Designing a minibinder against nucleoside 2-deoxyribosyltransferase

Target, nucleoside 2-deoxyribosyltransferase: MTNKTLYLASPYGFSEHWRLKLLPDFVSKLEFMGASVLEPFDRNSHIDISAPGWANKVANSNLNDLRQADGLFAIVNGSPPDEGVMVEIGVAIALGKTTFLFRDDFRKCSDSNEYPLNLMVFLGLPSDSWNDYYYSSLDDLDCKKKAIYKWLRNEI

Starting binder: GREARIARLLALMLEKLQRAYRSFRKQYNKRRDAGDDEDTEEFLEIGTAALKRMLERIVREYQALLAE

Backbone model:
């Protein structure tokens, strides 16, 4: 199978409810597909957010995890999507990491007529098949014709 | 106290594992009921390995908390 690691970029970690009730479903789904998942809010749970310098420590920890990862799985719900997630997508593209997008928010948030989000979000994806890397439900991740299934099997 | 904090952290970790197991069971049953035996066997292999890794992480984290 695969030994690939995904960095999970999400807007949910600063909310206790979303972190405890929503993020675990994404992590477990990806792990049940065969990925190893680096979820930053869980991995940074030891950092004291009442201490000076905590934000820099978190940011550097996230960058280190992203550098280690084979790919990025980004939750891009929102209108607009979370600023931190968008920065992490840009870093992943610049580092040459494979990127996968999850959006089950029905609203589009784009300044172009070709993409549902800002055009830079899709820069790292094949222009003629970016939909293969774009997911609108957790069940879509099971689709054998889409990118993450193939990527985990080294078929792309 | 320290003991109470450790107990709460362990309970949280076990709750996450329990949710993962319920999700695994639902996904397994769905595949089995769809009748694709190869897909079902592959999912069972991958999913049980993932559950084992989750359990191993809980053990390591609990041991680290006890060592503080």
């Amino acid at each position: 199978m695969t030994n690939k690691t995904l960095y999970l970029a999400s807007p949910y970690g600063f909310s206790e409810h979303w972190r405890l009730k929503l993020l675990p479903d994404f992590v477990s789904k990806l792990e049940f597909m065969g990925a190893s998942v680096l979820e930053p809010f869980d991995r940074n749970s030891h950092i004291d957010i009442s201490a000076p310098g905590w934000a820099n420590k978190v940011a550097n920890s996230n960058l280190n995890d992203l550098r280690q990862a084979d790919g990025l799985f980004a939750i891009v719900n929102g209108s607009p999507p979370d600023e931190g997630v968008m920065v992490e997508i840009g870093v992943a593209i610049a580092l040459g990491k494979t990127t996968f997008l999850f959006r089950d928010d029905f609203r589009k948030c784009s300044d172009s007529n070709e993409y549902p989000l800002n055009l830079m979000v899709f820069l790292g994806l094949p222009s003629d098949s970016w939909n293969d890397y774009y997911y609108s439900s957790l069940d879509d991740l099971d689709c054998k014709k889409k990118a993450i299934y193939k990527w985990l099997r080294n078929e792309i | 106290g320290r003991e109470a904090r450790i107990a709460r952290l362990l309970a949280l970790m076990l709750e996450k594992l329990q949710r993962a197991y319920r999700s695994f069971r639902k996904q397994y049953n769905k595949r089995r009921d769809a009748g694709d035996d190869e897909d079902t066997e592959e999912f069972l292999e991958i999913g049980t390995a993932a559950l084992k890794r989750m359990l191993e992480r809980i053990v390591r984290e609990y041991q680290a908390l006890l060592a503080e």

All structures and binding outcomes here are computed predictions, with no affinity measurements behind them.

1. Problem: Binder Leu12, on helix 1, rests against target Leu20, and binder Met54, on helix 2, against target Ser28, Glu31 and Phe32. What do Leu12→Glu and Met54→Arg do? Solution: This candidate is expected to be a stronger binder and becomes the parent sequence. Glu12 keeps the Leu20 contact and forms a salt bridge with target Arg19, while Arg54 hydrogen-bonds to target Ser28 and takes over binder Arg57's bridge to target Glu31. Matching these charges probably helps, though neither substitution is tested alone.

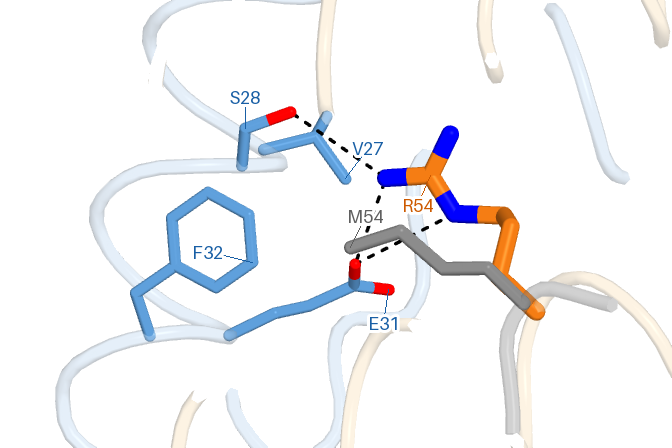
Met54→Arg with target Val27, Ser28, Glu31 and Phe32, showing the old side chain gray, the new one orange and target residues blue. Only one of the repeated predictions is pictured each time, with dashes for its possible hydrogen bonds; the text follows the consensus of the predictions, so the two can differ.

2. Problem: Binder Met13 has no steady target contact, and binder Ser23 grazes target Phe32. How do Met13→Arg and Ser23→Leu fare? Solution: A stronger binder is expected, and both substitutions join the parent sequence. Arg13 pairs with target Asp42 and hydrogen-bonds to its backbone and to target Ser45. Leu23 lies against target Lys29 and Phe32. The polar network, the added nonpolar contact or both could be responsible.

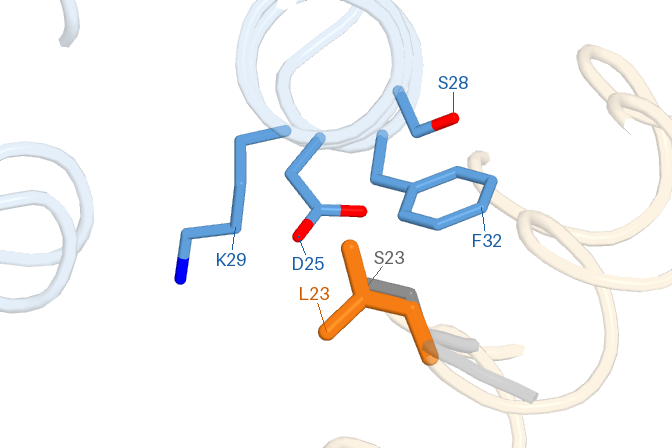
Ser23→Leu with target Asp25, Ser28, Lys29 and Phe32.

3. Problem: Binder Arg13 engages target Asp42 and Ser45. Binder Lys16 also bridges to Asp42, touches target Pro24 and sits near positively charged target Arg19. What follows from Arg13→Asn and Lys16→Val? Solution: The candidate is expected to be a much weaker binder and is dropped. Asn13 has no steady contact, and Val16 retains only Pro24. Removing both positive partners of Asp42 likely hurts, even though binder Arg57 now reaches it.

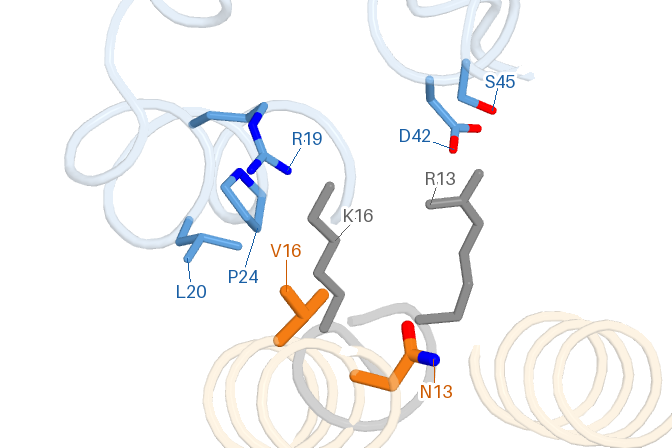
Lys16→Val and Arg13→Asn with target Arg19, Leu20, Pro24, Asp42 and Ser45.

4. Problem: Binder Leu51 touches target Phe32, and in the current parent sequence binder Arg57 again pairs with target Glu31. What about Leu51→Phe with Arg57→Glu? Solution: The expectation is a weaker binder, so the parent sequence stands. Phe51 still meets Phe32, but Glu57 finds no partner and binder Ala50 loses touch with Glu31. The charge reversal is a plausible cause, although the larger ring may contribute.

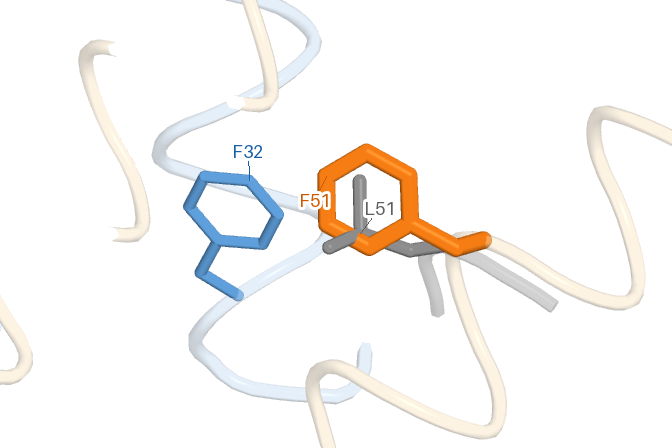
Leu51→Phe with target Phe32.

5. Problem: Binder Ile46 nestles against target Met1, Phe32 and Met33, while binder Arg57 bridges to target Glu31. How do Ile46→Asn and Arg57→His compare? Solution: This pair is expected to make a weaker binder and is not kept. Asn46 touches target Phe32 and Gly34 but neither methionine, and His57 makes no lasting contact. A polar amide probably suits this greasy patch poorly, and the missing salt bridge may add to the cost.

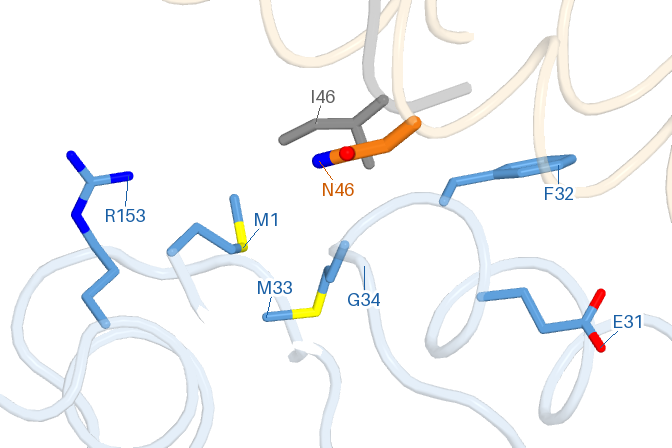
Ile46→Asn with target Met1, Glu31, Phe32, Met33, Gly34 and Arg153.

6. Problem: Binder Leu23 contacts target Lys29 and Phe32, and binder Ala50 contacts target Glu31 and Phe32. What happens with Leu23→Ser and Ala50→Ser? Solution: A much weaker binder is expected, and neither is retained. Ser23 only brushes Phe32, whereas Ser50 keeps its neighbors and adds a hydrogen bond to the Glu31 backbone. The contacts suggest lost leucine packing as the cause, without isolating it.

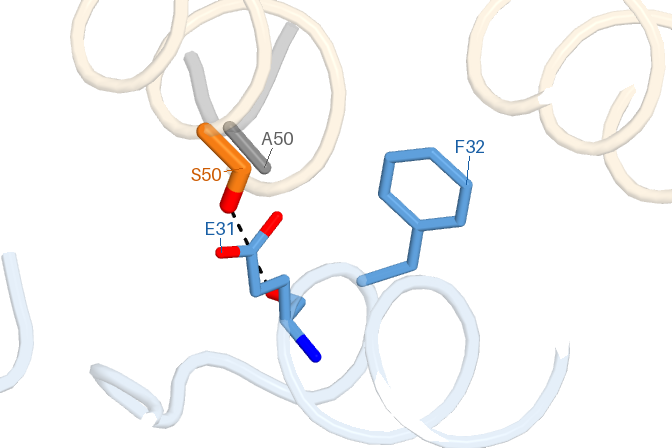
Ala50→Ser with target Glu31 and Phe32.

7. Problem: Binder Lys16 meets target Pro24 and Asp42 near target Arg19, while binder Leu55 has no steady target contact. What do Lys16→Tyr and Leu55→Ala give? Solution: The candidate is expected to be a weaker binder and is set aside. Tyr16 keeps only Pro24, Ala55 stays off the target, and binder Arg13 loses its bond to the Asp42 backbone. An uncharged ring presumably cannot replace lysine beside that acid.

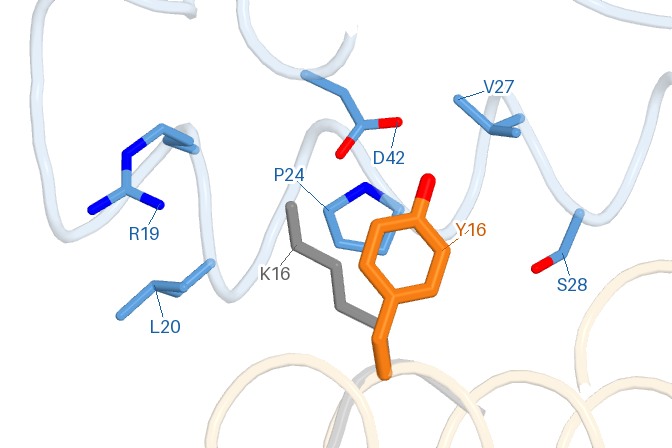
Lys16→Tyr with target Arg19, Leu20, Pro24, Val27, Ser28 and Asp42.

8. Problem: Binder Glu12 pairs with target Arg19 and touches target Leu20, and binder Gly47 scarcely reaches target Phe32. How do Glu12→Phe and Gly47→Phe fare? Solution: They are expected to yield a much weaker binder and are discarded. The rings contact Leu20 and Phe32 respectively, but the Arg19 bridge disappears, as do binder Arg13's hydrogen bonds to target Asp42 and Ser45. Lost charge pairing, or bulk that disturbs the fit, may outweigh the new packing.

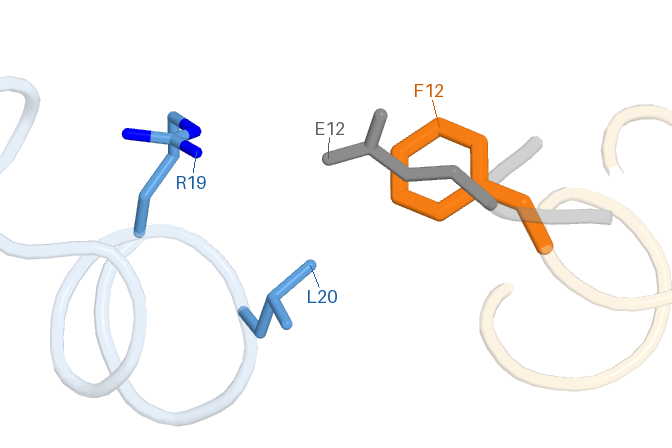
Glu12→Phe with target Arg19 and Leu20.

9. Problem: Binder Phe24 leans on target Phe32, and binder Arg31 bridges to target Asp142. What results from Phe24→Ile and Arg31→Thr? Solution: This is expected to be a much weaker binder, leaving the parent sequence unchanged. The model cannot place it reliably, so its contacts are unknown. The aromatic ring, the charge or both may be needed.

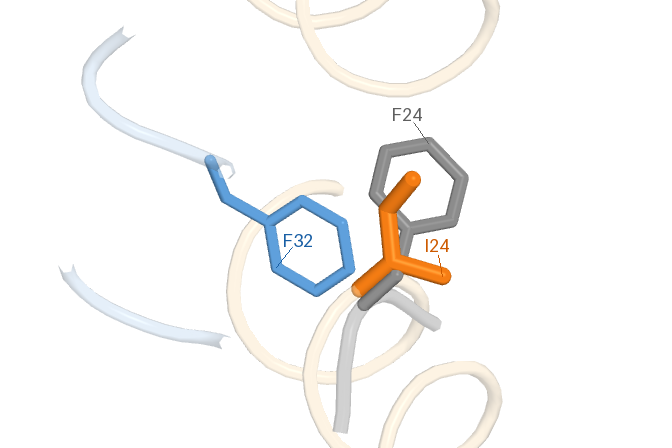
Phe24→Ile with target Phe32.

10. Problem: Neither Leu10 nor Leu55 of the binder touches the target consistently. What do Leu10→Tyr and Leu55→Ala do? Solution: The candidate is expected to be a stronger binder and becomes the parent sequence. Neither new residue makes a steady contact. Elsewhere, binder Lys30 gains a bridge to target Asp139, but binder Arg19 nears the like charge of target Lys21, and some packing on target Phe32 and Met33 is lost. These contacts do not clearly explain the gain.

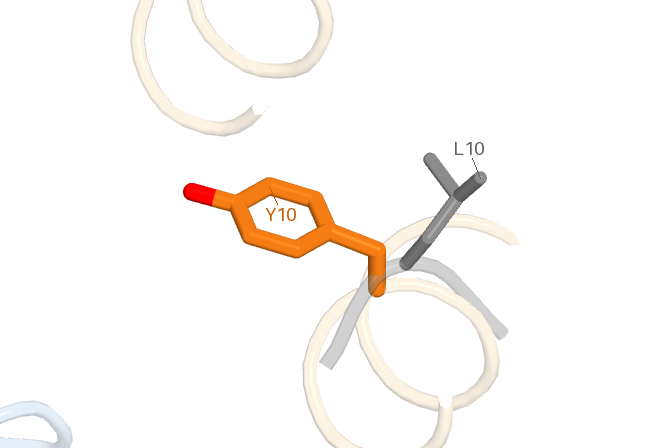
Leu10→Tyr, with no target residue near enough to draw.

11. Problem: Binder Phe43 sits against target Phe32, and binder Ala50 against target Glu31. What about Phe43→Asn with Ala50→Arg? Solution: A much weaker binder is expected, so the parent sequence stays. No dependable bound arrangement emerges. Removing a ring from Phe32 or crowding a long side chain into alanine's space could each be to blame.

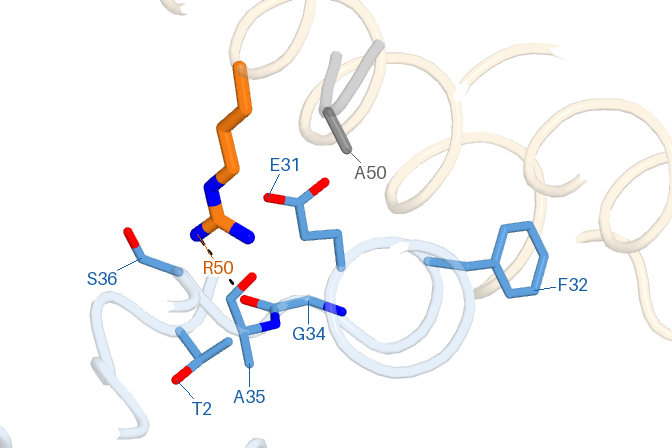
Ala50→Arg with target Thr2, Glu31, Phe32, Gly34, Ala35 and Ser36.

12. Problem: Binder Arg13 holds target Asp42 and Ser45, and binder Ala50 touches target Glu31. How do Arg13→Met and Ala50→His compare? Solution: The result is expected to be a much weaker binder and is not carried forward. His50 keeps Glu31 and hydrogen-bonds to its backbone, but Met13 has no steady partner and binder Lys30 loses target Asp139. Losing arginine's network likely matters, and histidine's size may too.

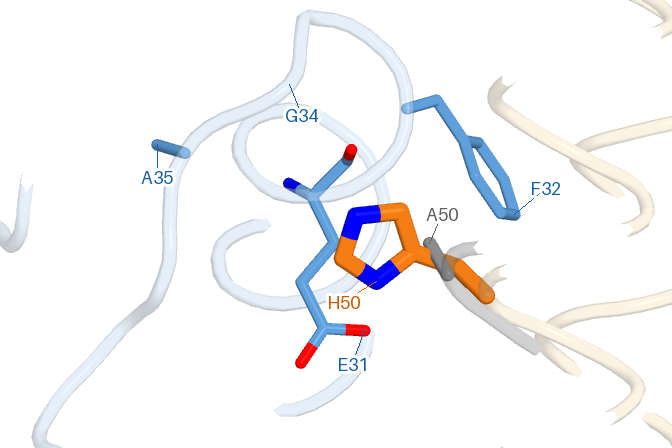
Ala50→His with target Glu31, Phe32, Gly34 and Ala35.

13. Problem: Binder Phe24 contacts target Phe32, and binder Ala50 contacts target Glu31. What follows from Phe24→Asp and Ala50→Tyr? Solution: The expectation is a much weaker binder, and the candidate is dropped. Its position on the target is uncertain. A charge beside the nonpolar Phe32 ring is plausibly costly, as is extra bulk at binder position 50.

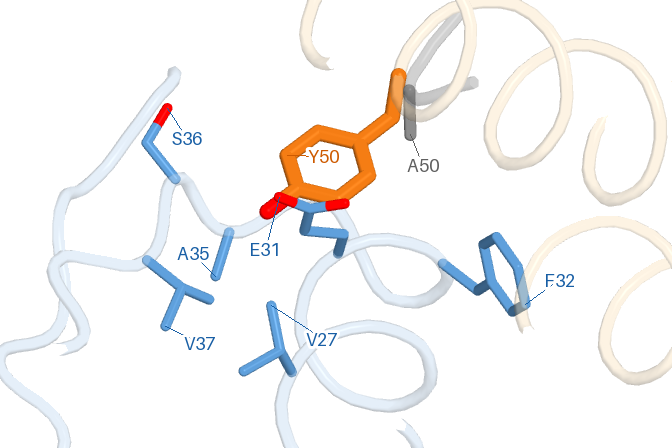
Ala50→Tyr overlaid on the parent sequence's pose, with target Val27, Glu31, Phe32, Ala35, Ser36 and Val37.

14. Problem: Binder Arg13 bonds to target Asp42 and Ser45, while binder Leu23 now lies against target Asp25, Lys29 and Phe32. What do Arg13→Met and Leu23→Ser give? Solution: They are expected to make a much weaker binder and are not adopted. No trustworthy complex is predicted. The pair undoes candidate 2, supporting the value of its contacts without separating the two positions.

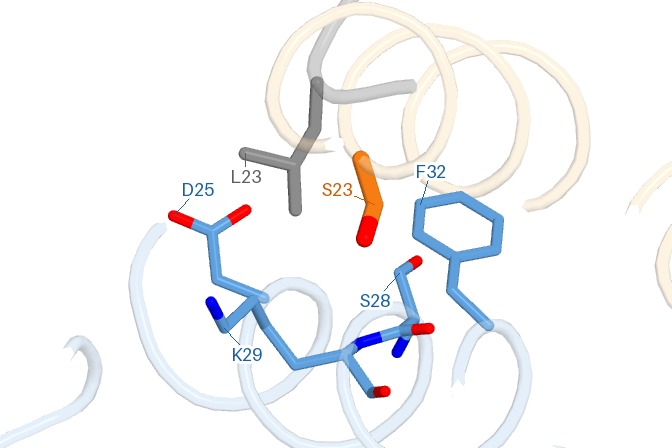
Leu23→Ser overlaid on the parent sequence's pose, with target Asp25, Ser28, Lys29 and Phe32.

15. Problem: Binder Lys16 meets target Pro24 and Asp42, and binder Glu42 pairs with target Arg153. How do Lys16→Val and Glu42→Trp fare? Solution: This candidate is expected to be a much weaker binder, and the parent sequence stands. Val16 touches Pro24, and Trp42 rests on target Met33 and Arg153. Both salt bridges vanish, along with binder Glu12's bridge to target Arg19. Nonpolar contact apparently fails to compensate.

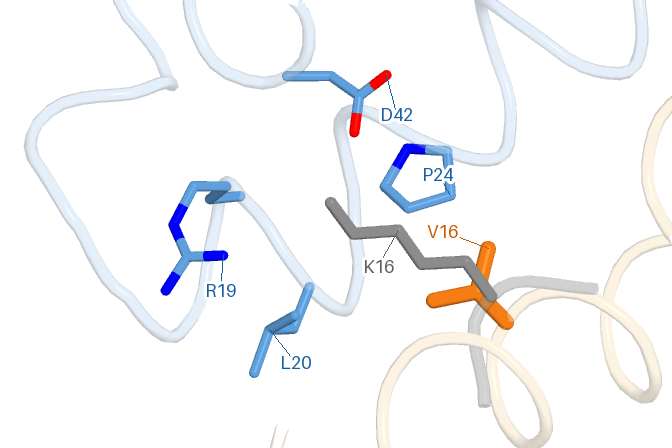
Lys16→Val with target Arg19, Leu20, Pro24 and Asp42.

16. Problem: Binder Arg13 engages target Asp42 and Ser45, and binder Phe43 touches target Phe32. What happens with Arg13→Met and Phe43→Glu? Solution: A much weaker binder is expected, and neither is kept. Met13 lacks steady contacts, while Glu43 trades Phe32 for a salt bridge with target Lys144 and a hydrogen bond to target Tyr149. The binder shifts, and its Glu12 leaves target Arg19 and Leu20. The new polar links seem not to replace the lost anchors.

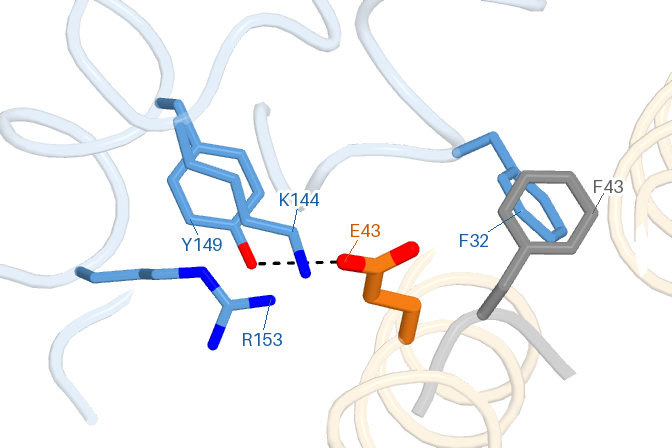
Phe43→Glu with target Phe32, Lys144, Tyr149 and Arg153.

17. Problem: Binder Arg13 bonds to target Asp42 and Ser45, and binder Glu42 bridges to target Arg153. What results from Arg13→Gly and Glu42→Phe? Solution: The candidate is expected to be a weaker binder and is set aside. Gly13 makes no steady contact, and Phe42 only skims Arg153. Lost charge pairing probably accounts for this, though the contacts leave unclear why the drop is smaller than in other candidates that replace Arg13.

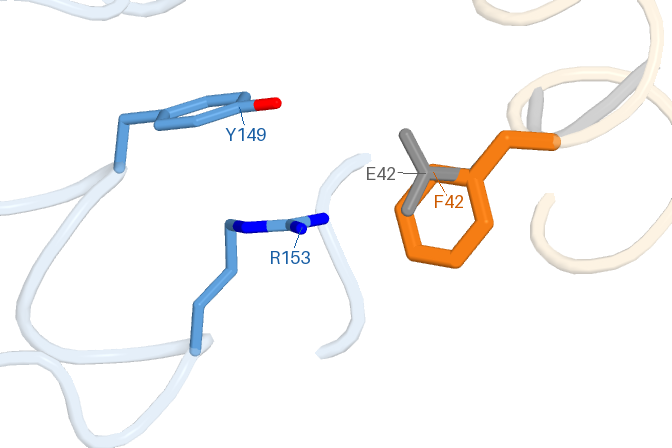
Glu42→Phe with target Tyr149 and Arg153.

The best design is candidate 10, which carries Leu10→Tyr, Leu12→Glu, Met13→Arg, Ser23→Leu, Met54→Arg and Leu55→Ala. It is expected to be a much stronger binder than the starting design, and its interface is modelled with confidence.

Final binder: GREARIARLYAERLEKLQRAYRLFRKQYNKRRDAGDDEDTEEFLEIGTAALKRRAERIVREYQALLAE

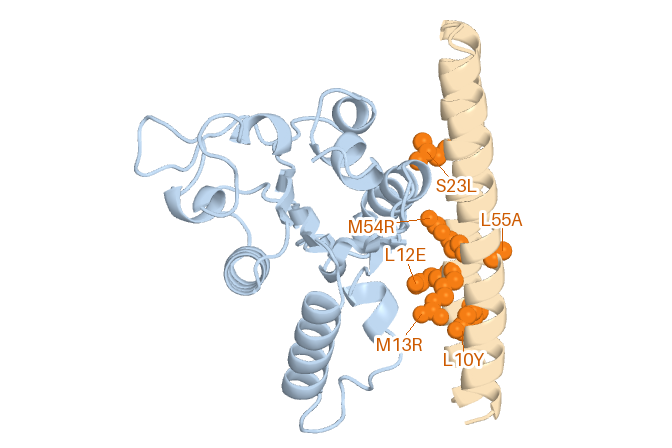
The final complex, with the target pale blue, the binder pale orange and side chains that differ from the start as orange spheres.

The predictions favor a nonpolar cluster around target Phe32, built from binder Leu23, Phe24, Phe43, Ile46 and Leu51, with a small alanine nearby at position 50. Around it they favor complementary charges. On binder helix 1, Glu12 faces target Arg19, while Arg13 and Lys16 converge on target Asp42. On binder helix 2, Arg54 meets target Ser28 and Glu31, and Glu42 meets target Arg153. Further modelled salt bridges join binder Glu15, Arg19, Lys30, Arg31 and Asp39 to target Lys21, Asp25, Asp139, Asp142 and Lys144, respectively.

The predictions disfavor polar residues in the Phe32 cluster, larger residues at binder position 50, removal of the positive charges facing target Asp42, and trading salt bridges for nonpolar bulk. Because every substitution comes paired with another, these preferences are inferences, best supported where they recur, as at binder positions 13, 16 and 23.